Antibody substitutions against a Monoglobus Mur ligase middle domain protein

The target is a Mur ligase middle domain protein from Monoglobus, and the sequence may cover just one domain. The site is mostly loops and short stretches of strand, mixing isoleucines and exposed backbone with acidic and basic side chains.

Target sequence: MIRINNSLIINAESPNEIKNVIIDDLDIITCGLSLKSSVTASSIDDSGFLYCIQRGFSTCGSDEIILPQEFKIGWDKKAENIYPCLELVTLMLVSGKTPDEISENIYFYN

Starting antibody Fv: VH: EVQLVESGGNLVQPGGSLRLSCEVSGFSSSALYISWVRQAPGQGLEWLSIIFDPVQKEYAESVKDRFTISRPDSKNTLYLQMNSLRAEDTGTYFCARVQQTYDPILLVWGQGTTVTVSS VL: DIQMTQSPSSLSASVGDRVTITCQASQDIDDDLNWYQQKPGKAPKLLIYGADVLRTGVSSKFSGSGSGTHFTLTISSLQPEDIATYYCQQGDTDILSFGGGTKVEIK

Structure prediction before any mutation:
Amino acid sequence: MIRINNSLIINAESPNEIKNVIIDDLDIITCGLSLKSSVTASSIDDSGFLYCIQRGFSTCGSDEIILPQEFKIGWDKKAENIYPCLELVTLMLVSGKTPDEISENIYFYN
Amino acid sequence: EVQLVESGGNLVQPGGSLRLSCEVSGFSSSALYISWVRQAPGQGLEWLSIIFDPVQKEYAESVKDRFTISRPDSKNTLYLQMNSLRAEDTGTYFCARVQQTYDPILLVWGQGTTVTVSS
Amino acid sequence: DIQMTQSPSSLSASVGDRVTITCQASQDIDDDLNWYQQKPGKAPKLLIYGADVLRTGVSSKFSGSGSGTHFTLTISSLQPEDIATYYCQQGDTDILSFGGGTKVEIK
Repeated sequence: MIRINNSLIINAESPNEIKNVIIDDLDIITCGLSLKSSVTASSIDDSGFLYCIQRGFSTCGSDEIILPQEFKIGWDKKAENIYPCLELVTLMLVSGKTPDEISENIYFYN
Repeated sequence: EVQLVESGGNLVQPGGSLRLSCEVSGFSSSALYISWVRQAPGQGLEWLSIIFDPVQKEYAESVKDRFTISRPDSKNTLYLQMNSLRAEDTGTYFCARVQQTYDPILLVWGQGTTVTVSS
Repeated sequence: DIQMTQSPSSLSASVGDRVTITCQASQDIDDDLNWYQQKPGKAPKLLIYGADVLRTGVSSKFSGSGSGTHFTLTISSLQPEDIATYYCQQGDTDILSFGGGTKVEIK
């Protein structure tokens, strides 16, 4: 679970960690492998995955939400647990990095 | 504290149009998800619409050809445009802030605005 | 669309009684069910989300249970301030629906 400004990035497999948190004031960004999550991954193979935004969310330094879209992330081999990868890419977007900057500059060694 | 205030409810004739507003305060994120729900006099709650962003919107089957939910320019005022109004559209209209930690949750509600469709 | 059948439509109970309200979904909705309380002339208020998670600040006299198609809301000890209509709402997809409501009164 990662908080940045008014955004909370969470793993959709860990809902119990937030059940008693007051969530009125936070922009919740869920990382998951279902259609219900804010972000997900598809086309997962040994060379990388497609990072997918399914619900728009706020980014630092912008008055506009980032809209649903997809971009490639590379890795040396398929991760055993993709959630840290999803959370880190999400953190970079919220911090103001663009999809192109992330896709070009981030590569995971698993 | 997030607060929602609906406005624009009025008396209107069948076939007429009306635009409801939902003003949101106490929430500073540009990612604001909203749902509209109505309640006919003495009746239960009826879900109408939900918006997550300018593209991702859903409507109840009963209204999808007549109602449009919108949030222009990521402002904190959202709208429900209602066209071709019918007597059965009479009721109190609520907007609610949606939180999606699990499924869509109608976390914070406004107090409602009243629409009357009568000849 | 997913239809929610709520029962009973109304009930009357004595102060201190345990009250149980049920909600039936027309298809499997996992735990994607929320409960709301609406007092006369007021906006609804979220009590429980995810079938069994109590919203912060809501009395622990309320509890929820169930998954799949059958869900219950329980009021452990009914008090005058609990006179309200209670609604279930499914959120298994982005097309939502409410149950018909259960009006709870004190006899």

Binder residues carry HC or LC for the heavy or light chain, numbered sequentially along each, and unprefixed residues belong to the target. All structures and binding outcomes here are computational estimates, and none has been measured.

At the outset, the HC loops run along Ile23 to Ile28 and Gln54 to Ser58, while the LC forms salt bridges with Asp24, Lys36 and Arg55. Each candidate is built on the best design so far, the template. Substitutions come in groups, so individual contributions can only be inferred.

The first candidate combines HC Y33H, F52Y and Q99D with LC L54R, and we'd expect far weaker binding than the template's. No reliable pose emerges, so there are no new contacts to inspect. In the template, HC Tyr33 hydrogen-bonds to the Gly56 backbone, and HC Gln99 to the backbone of Ile23 and Leu26. Aspartate is shorter than glutamine and lacks its donor group, a plausible liability here.

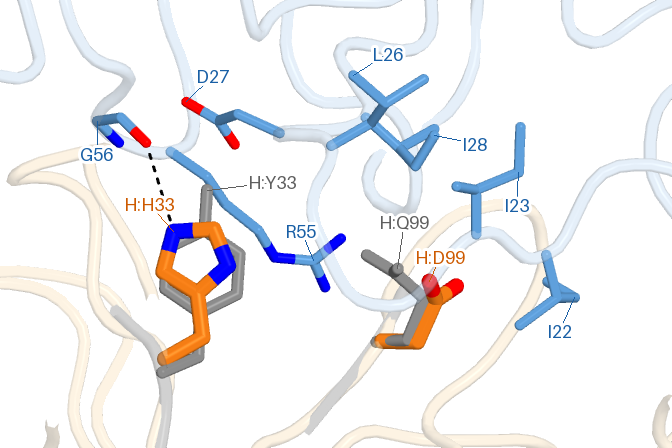
HC Q99D and Y33H near Ile23, Leu26 and Gly56, with old side chains gray, new ones orange and target residues blue. These views use one predicted model apiece and draw its polar contacts as dashes; the discussion ignores those that don't recur across predictions.

For HC Y33S with V108T, the predicted effect on binding is unfavorable. HC Ser33 loses the tyrosine's bond to Gly56, presumably for lack of reach, while HC 108 only grazes Asp24 either way. HC Asp53 picks up the Gly56 backbone, but HC Gln56 lets go of Arg55.

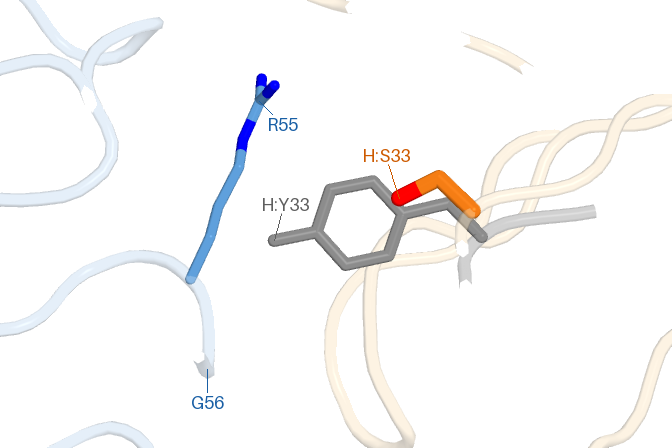
HC Y33S beside Arg55 and Gly56.

HC V108G with LC D94H looks like a worse binder than the template in the model. The LC Asp94 salt bridge to Arg55 gives way to a glancing histidine contact, and HC Gln56 and HC Gln100 lose their hydrogen bonds to that arginine. A new bridge from HC Asp103 to Lys36 apparently cannot compensate.

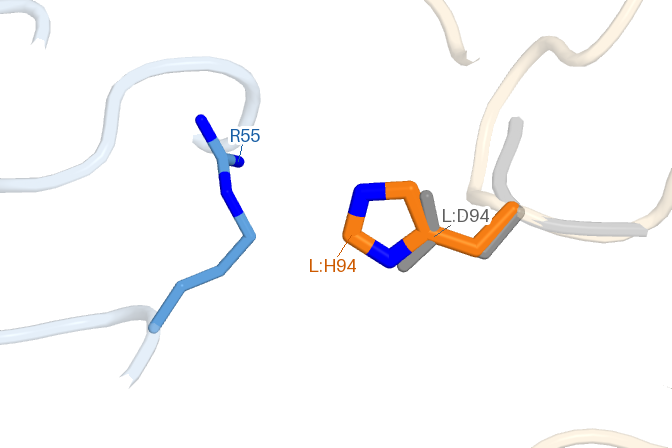
LC D94H beside Arg55.

HC G26K and A31D are predicted to make the antibody much less sticky toward the target. HC Ala31 packs against Phe57 and bonds through its backbone to Ser58, whereas the aspartate sits close to Asp27. Repulsion between the carboxylates is the likely problem, since HC 26 makes no lasting contact either way.

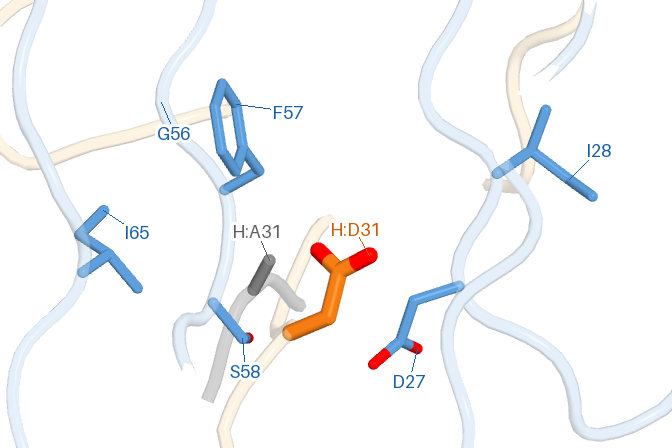
HC A31D among Asp27, Phe57 and Ser58.

With HC S29N, R97D, Q99Y and Q100Y, the binder shows a computed loss of affinity. The pose shifts, and HC Asp97 gives up the arginine's bonds to the Asp24 and Leu26 backbone, an acidic neighborhood unlikely to welcome it. The tyrosines pack against Ile23, Ile28 and Arg55, but hydrogen bonds to Ile23, Lys36 and Arg55 disappear. HC Asn29 only brushes Asp27 and Ser58, both of which the serine bonds.

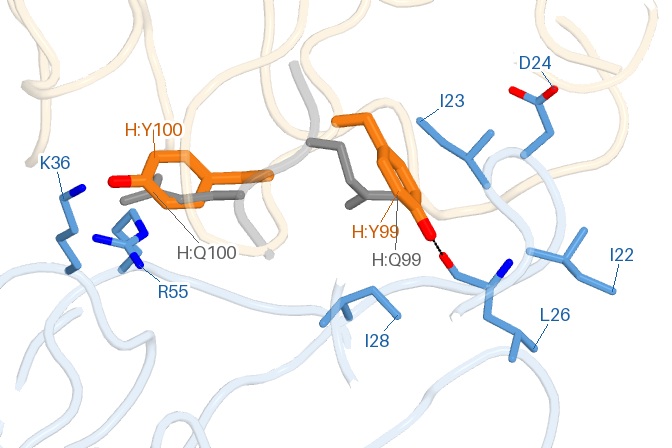
HC Q99Y and Q100Y near Ile23, Ile28, Lys36 and Arg55.

For HC A31V with LC T56Y, we'd expect weaker binding. The valine keeps the alanine's contacts and extends to Ile65, but LC Tyr56 loses the threonine's packing on Ile22, and HC Asp53 leaves Leu67. Those losses may outweigh the gain.

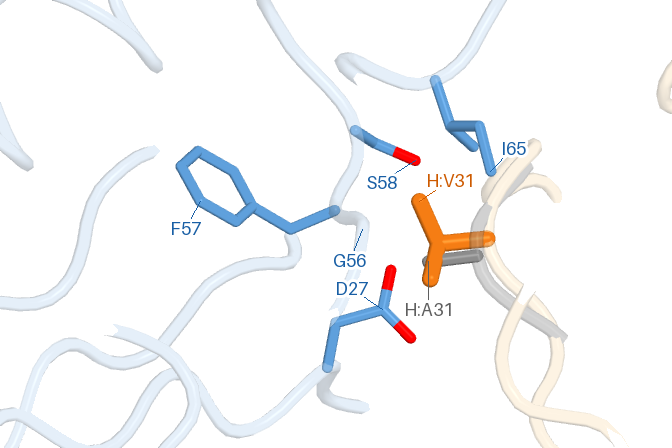
HC A31V near Phe57, Ser58 and Ile65.

HC A31Y with LC Y49R receives a favorable binding prediction. HC Tyr31 keeps the Ser58 backbone bond and spreads its ring across Gly56, Phe57, Ile65 and Leu67. LC Arg49 trades the tyrosine's bond to the Lys19 backbone for bonds to the backbone of Ile18 and Val21, and packs on Ile23. A long hydrogen-bond donor suits exposed carbonyls, so either substitution could be responsible. Both enter the template.

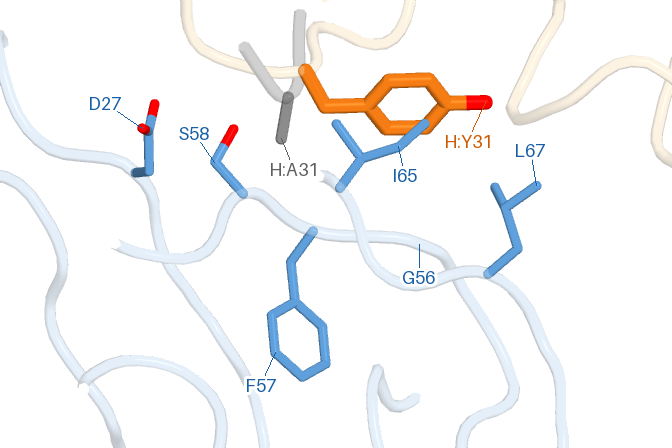
HC A31Y against Gly56, Phe57, Ile65 and Leu67.

HC D53S with Q100H models as a better binder than this template. HC His100 drops the glutamine's bond to the Lys36 backbone but both bonds to and packs against Arg55. HC Ser53, like the aspartate, makes only marginal contact. Nearby, HC Tyr33 settles against Arg55 and HC Gln56 gains Gly56 and Pro68, though HC Tyr31 leaves Gly56 and Phe57. A closer fit around Arg55 may explain the result, and both substitutions are kept.

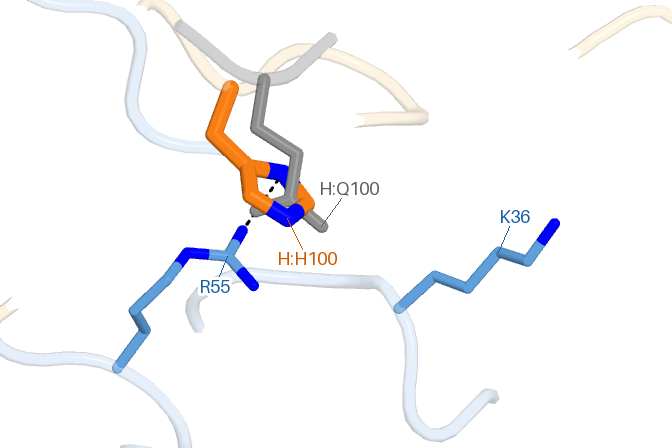
HC Q100H beside Lys36 and Arg55.

HC Y31Q and LC D52S should render the binder less sticky, by prediction. The glutamine keeps the Ser58 bond and finds Asp27, Ile28 and Phe57, but abandons Ile65. LC Ser52 forfeits the aspartate's salt bridge to Lys19. Either loss could account for the decline.

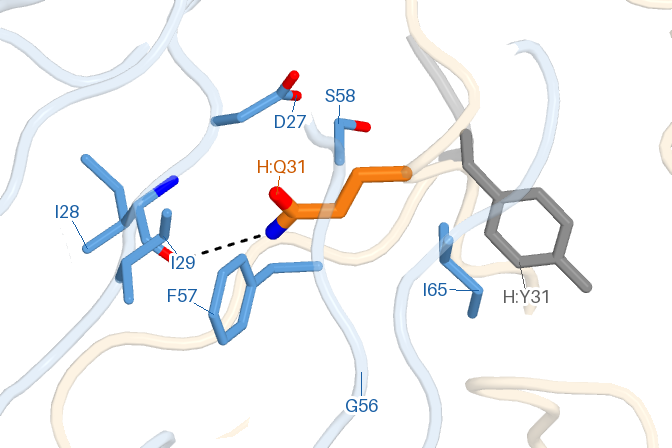
HC Y31Q among Asp27, Ile28, Phe57 and Ile65.

The candidate carrying HC F52W, Y102F, D103N and P104I shows a predicted gain in affinity. Where HC Tyr102 packs only on Ala12, the phenylalanine nestles among Ile10, Asn11, Ala12, Thr30 and Ser37 and bonds through its backbone to Lys36. Shedding the hydroxyl may ease burial. HC Trp52 packs on Arg55 as its predecessor does, and HC 103 and 104 stay off the target, though they could reshape the loop. All four join the template.

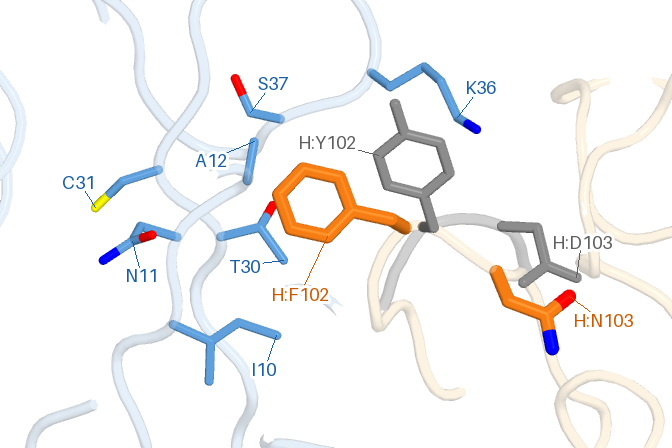
HC Y102F and D103N near Ile10, Ala12, Thr30 and Lys36.

For HC S30R, Y31L and F102I with LC R49T, expected binding is far weaker. HC Ile102 packs only on Ala12 and Lys36, HC Leu31 misses Ile65, and LC Thr49 touches Ile22 in place of the arginine's backbone bonds. HC Arg30 swaps Asp27 for the backbone of Thr59 and Ser62. Several anchors seem to loosen together.

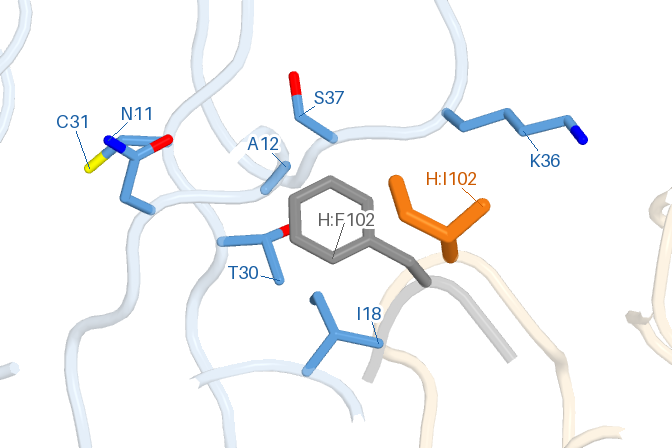
HC F102I near Ala12, Thr30 and Lys36.

The computed verdict on HC F27D, Y33Q and S53T with LC D32N is unfavorable. HC Asp27 loses the phenylalanine's packing on Asp25, HC Gln33 holds neither Arg55 nor Gly56, and neutral LC Asn32 cannot keep the Lys36 salt bridge. HC Thr53 adds packing on Gly56 and Leu67, apparently too little in return.

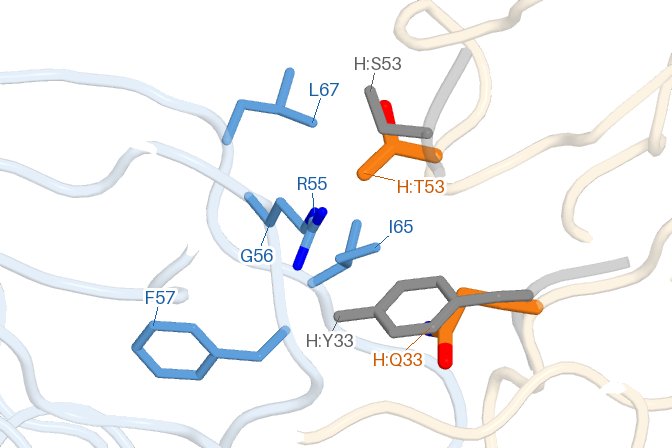
HC S53T and Y33Q near Arg55, Gly56, Ile65 and Leu67.

HC W52L, S53N, V98A and L107I together look like a worse binder in the prediction. HC Leu52 still meets Arg55, HC Asn53 moves from Ile65 to Leu67, HC Ile107 adds Ile23, and HC 98 stays clear. The cost may be indirect, as HC Tyr33 stops packing on Arg55 and HC Phe102 loses its Lys36 bond, despite new LC salt bridges.

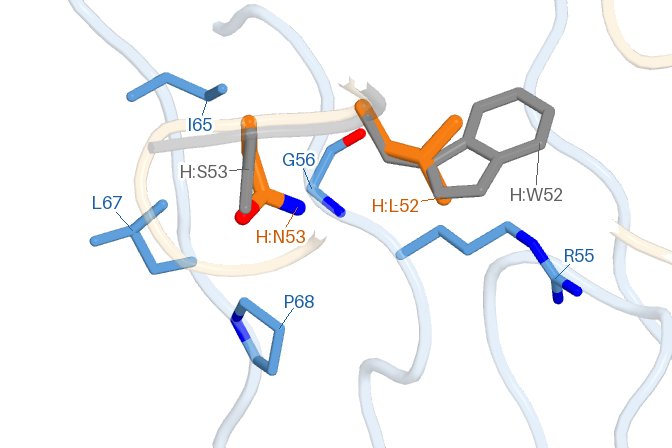
HC S53N and W52L near Arg55, Ile65 and Leu67.

HC V55T and H100F with LC R49Y and T93G leave the antibody less sticky in the model. HC Phe100 packs more widely, on Thr30, Lys36, Ser37 and Arg55, but cannot make the histidine's hydrogen bond. LC Tyr49 keeps Ile23 without the backbone bonds, and the other two positions are peripheral. Extra packing seems a poor exchange for these polar contacts.

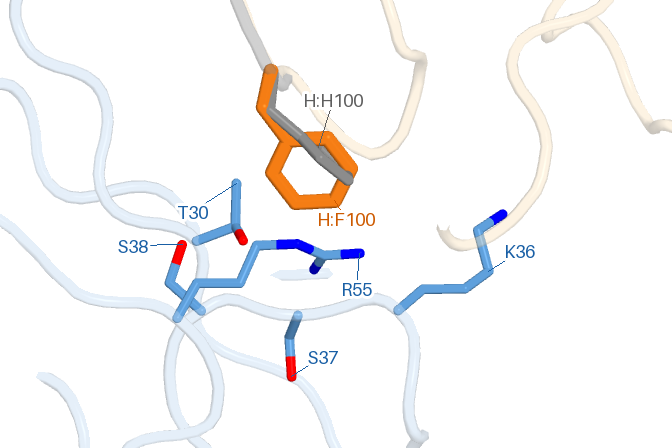
HC H100F among Thr30, Lys36, Ser37 and Arg55.

With HC Y33R and S53N, the binder shows a large predicted loss of affinity. HC Arg33 gains a salt bridge to Asp27 and bonds to the Ile28 and Gly56 backbone, while HC Asn53 again moves to Leu67. But the tyrosine's packing on Arg55 goes, as do the bonds from HC Ser30 to Asp27, HC Tyr31 to Ser58 and HC His100 to Arg55. The new arginine probably disrupts its neighbors.

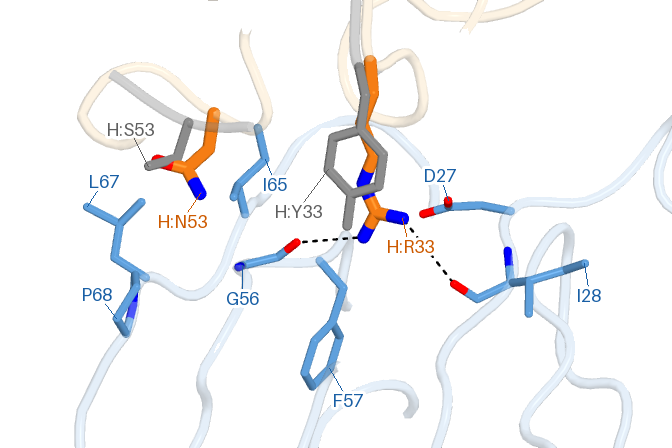
HC Y33R and S53N near Asp27, Ile28, Gly56 and Leu67.

For HC S30I with I105V, we'd expect binding on par with the template's. HC Ile30 replaces a hydrogen bond to Asp27 with packing on Asn6, Leu26 and Asp27, seemingly an even trade, and HC Val105 loses only a faint touch on Ile23. The template stands.

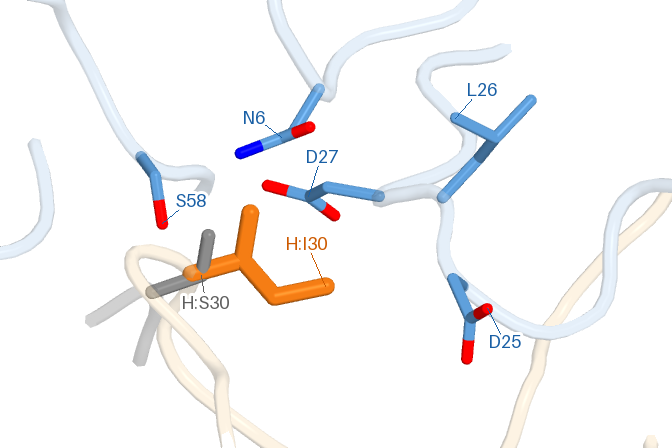
HC S30I near Asn6, Leu26 and Asp27.

HC R97K with LC D31W draws a neutral binding prediction. The lysine loses the arginine's bonds to the Asp24 and Leu26 backbone, and the tryptophan gives up a salt bridge to Lys19. New contacts from HC Tyr31 and HC Trp52 around Gly56 may compensate, but the contacts don't fully explain the tie. Neither substitution is kept.

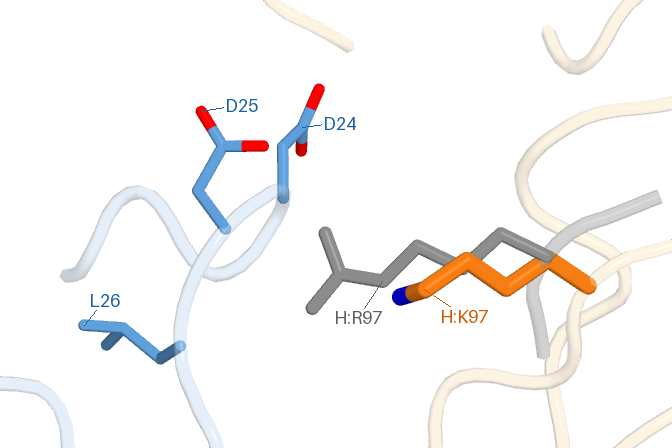
HC R97K beside Asp24, Asp25 and Leu26.

The best design overall carries HC A31Y, F52W, D53S, Q100H, Y102F, D103N and P104I with LC Y49R. It is predicted to bind far better than the starting antibody, with a confidently modelled interface.

Its sequence is: VH: EVQLVESGGNLVQPGGSLRLSCEVSGFSSSYLYISWVRQAPGQGLEWLSIIWSPVQKEYAESVKDRFTISRPDSKNTLYLQMNSLRAEDTGTYFCARVQHTFNIILLVWGQGTTVTVSS VL: DIQMTQSPSSLSASVGDRVTITCQASQDIDDDLNWYQQKPGKAPKLLIRGADVLRTGVSSKFSGSGSGTHFTLTISSLQPEDIATYYCQQGDTDILSFGGGTKVEIK

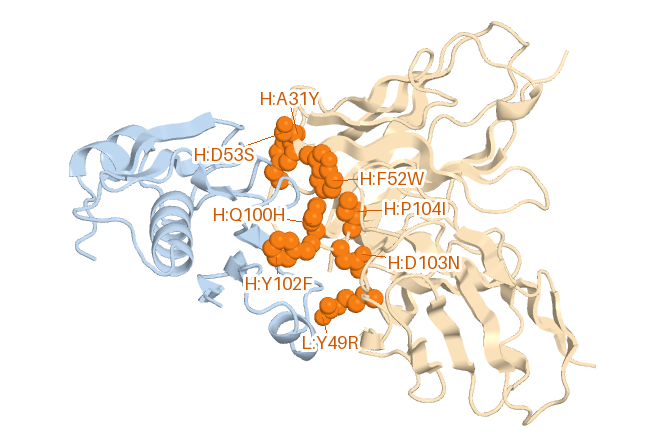
The whole final complex, with the target pale blue, the binder pale orange and side chains that differ from the start as orange spheres.

The predictions favor aromatic side chains at separate patches: tyrosine at HC 31 against Ile65, phenylalanine at HC 102 between Ile10, Ala12 and Thr30, and tyrosine at HC 33 with tryptophan at HC 52 against Arg55. They also favor histidine at HC 100, which both packs and bonds there, and a small serine at HC 53. The exposed backbone from Ile18 to Leu26 suits long donors, notably LC Arg49 and HC Gln99, while LC aspartates at 32 and 52 complement Lys36 and Lys19.

HC 30 appears to accept serine or isoleucine, and HC 97 arginine or lysine. The predictions argue against placing acids near Asp24 to Asp27, replacing HC Tyr33, or gaining packing or a salt bridge at the expense of the surrounding hydrogen bonds, though each of these lessons rests on substitutions tested in combination.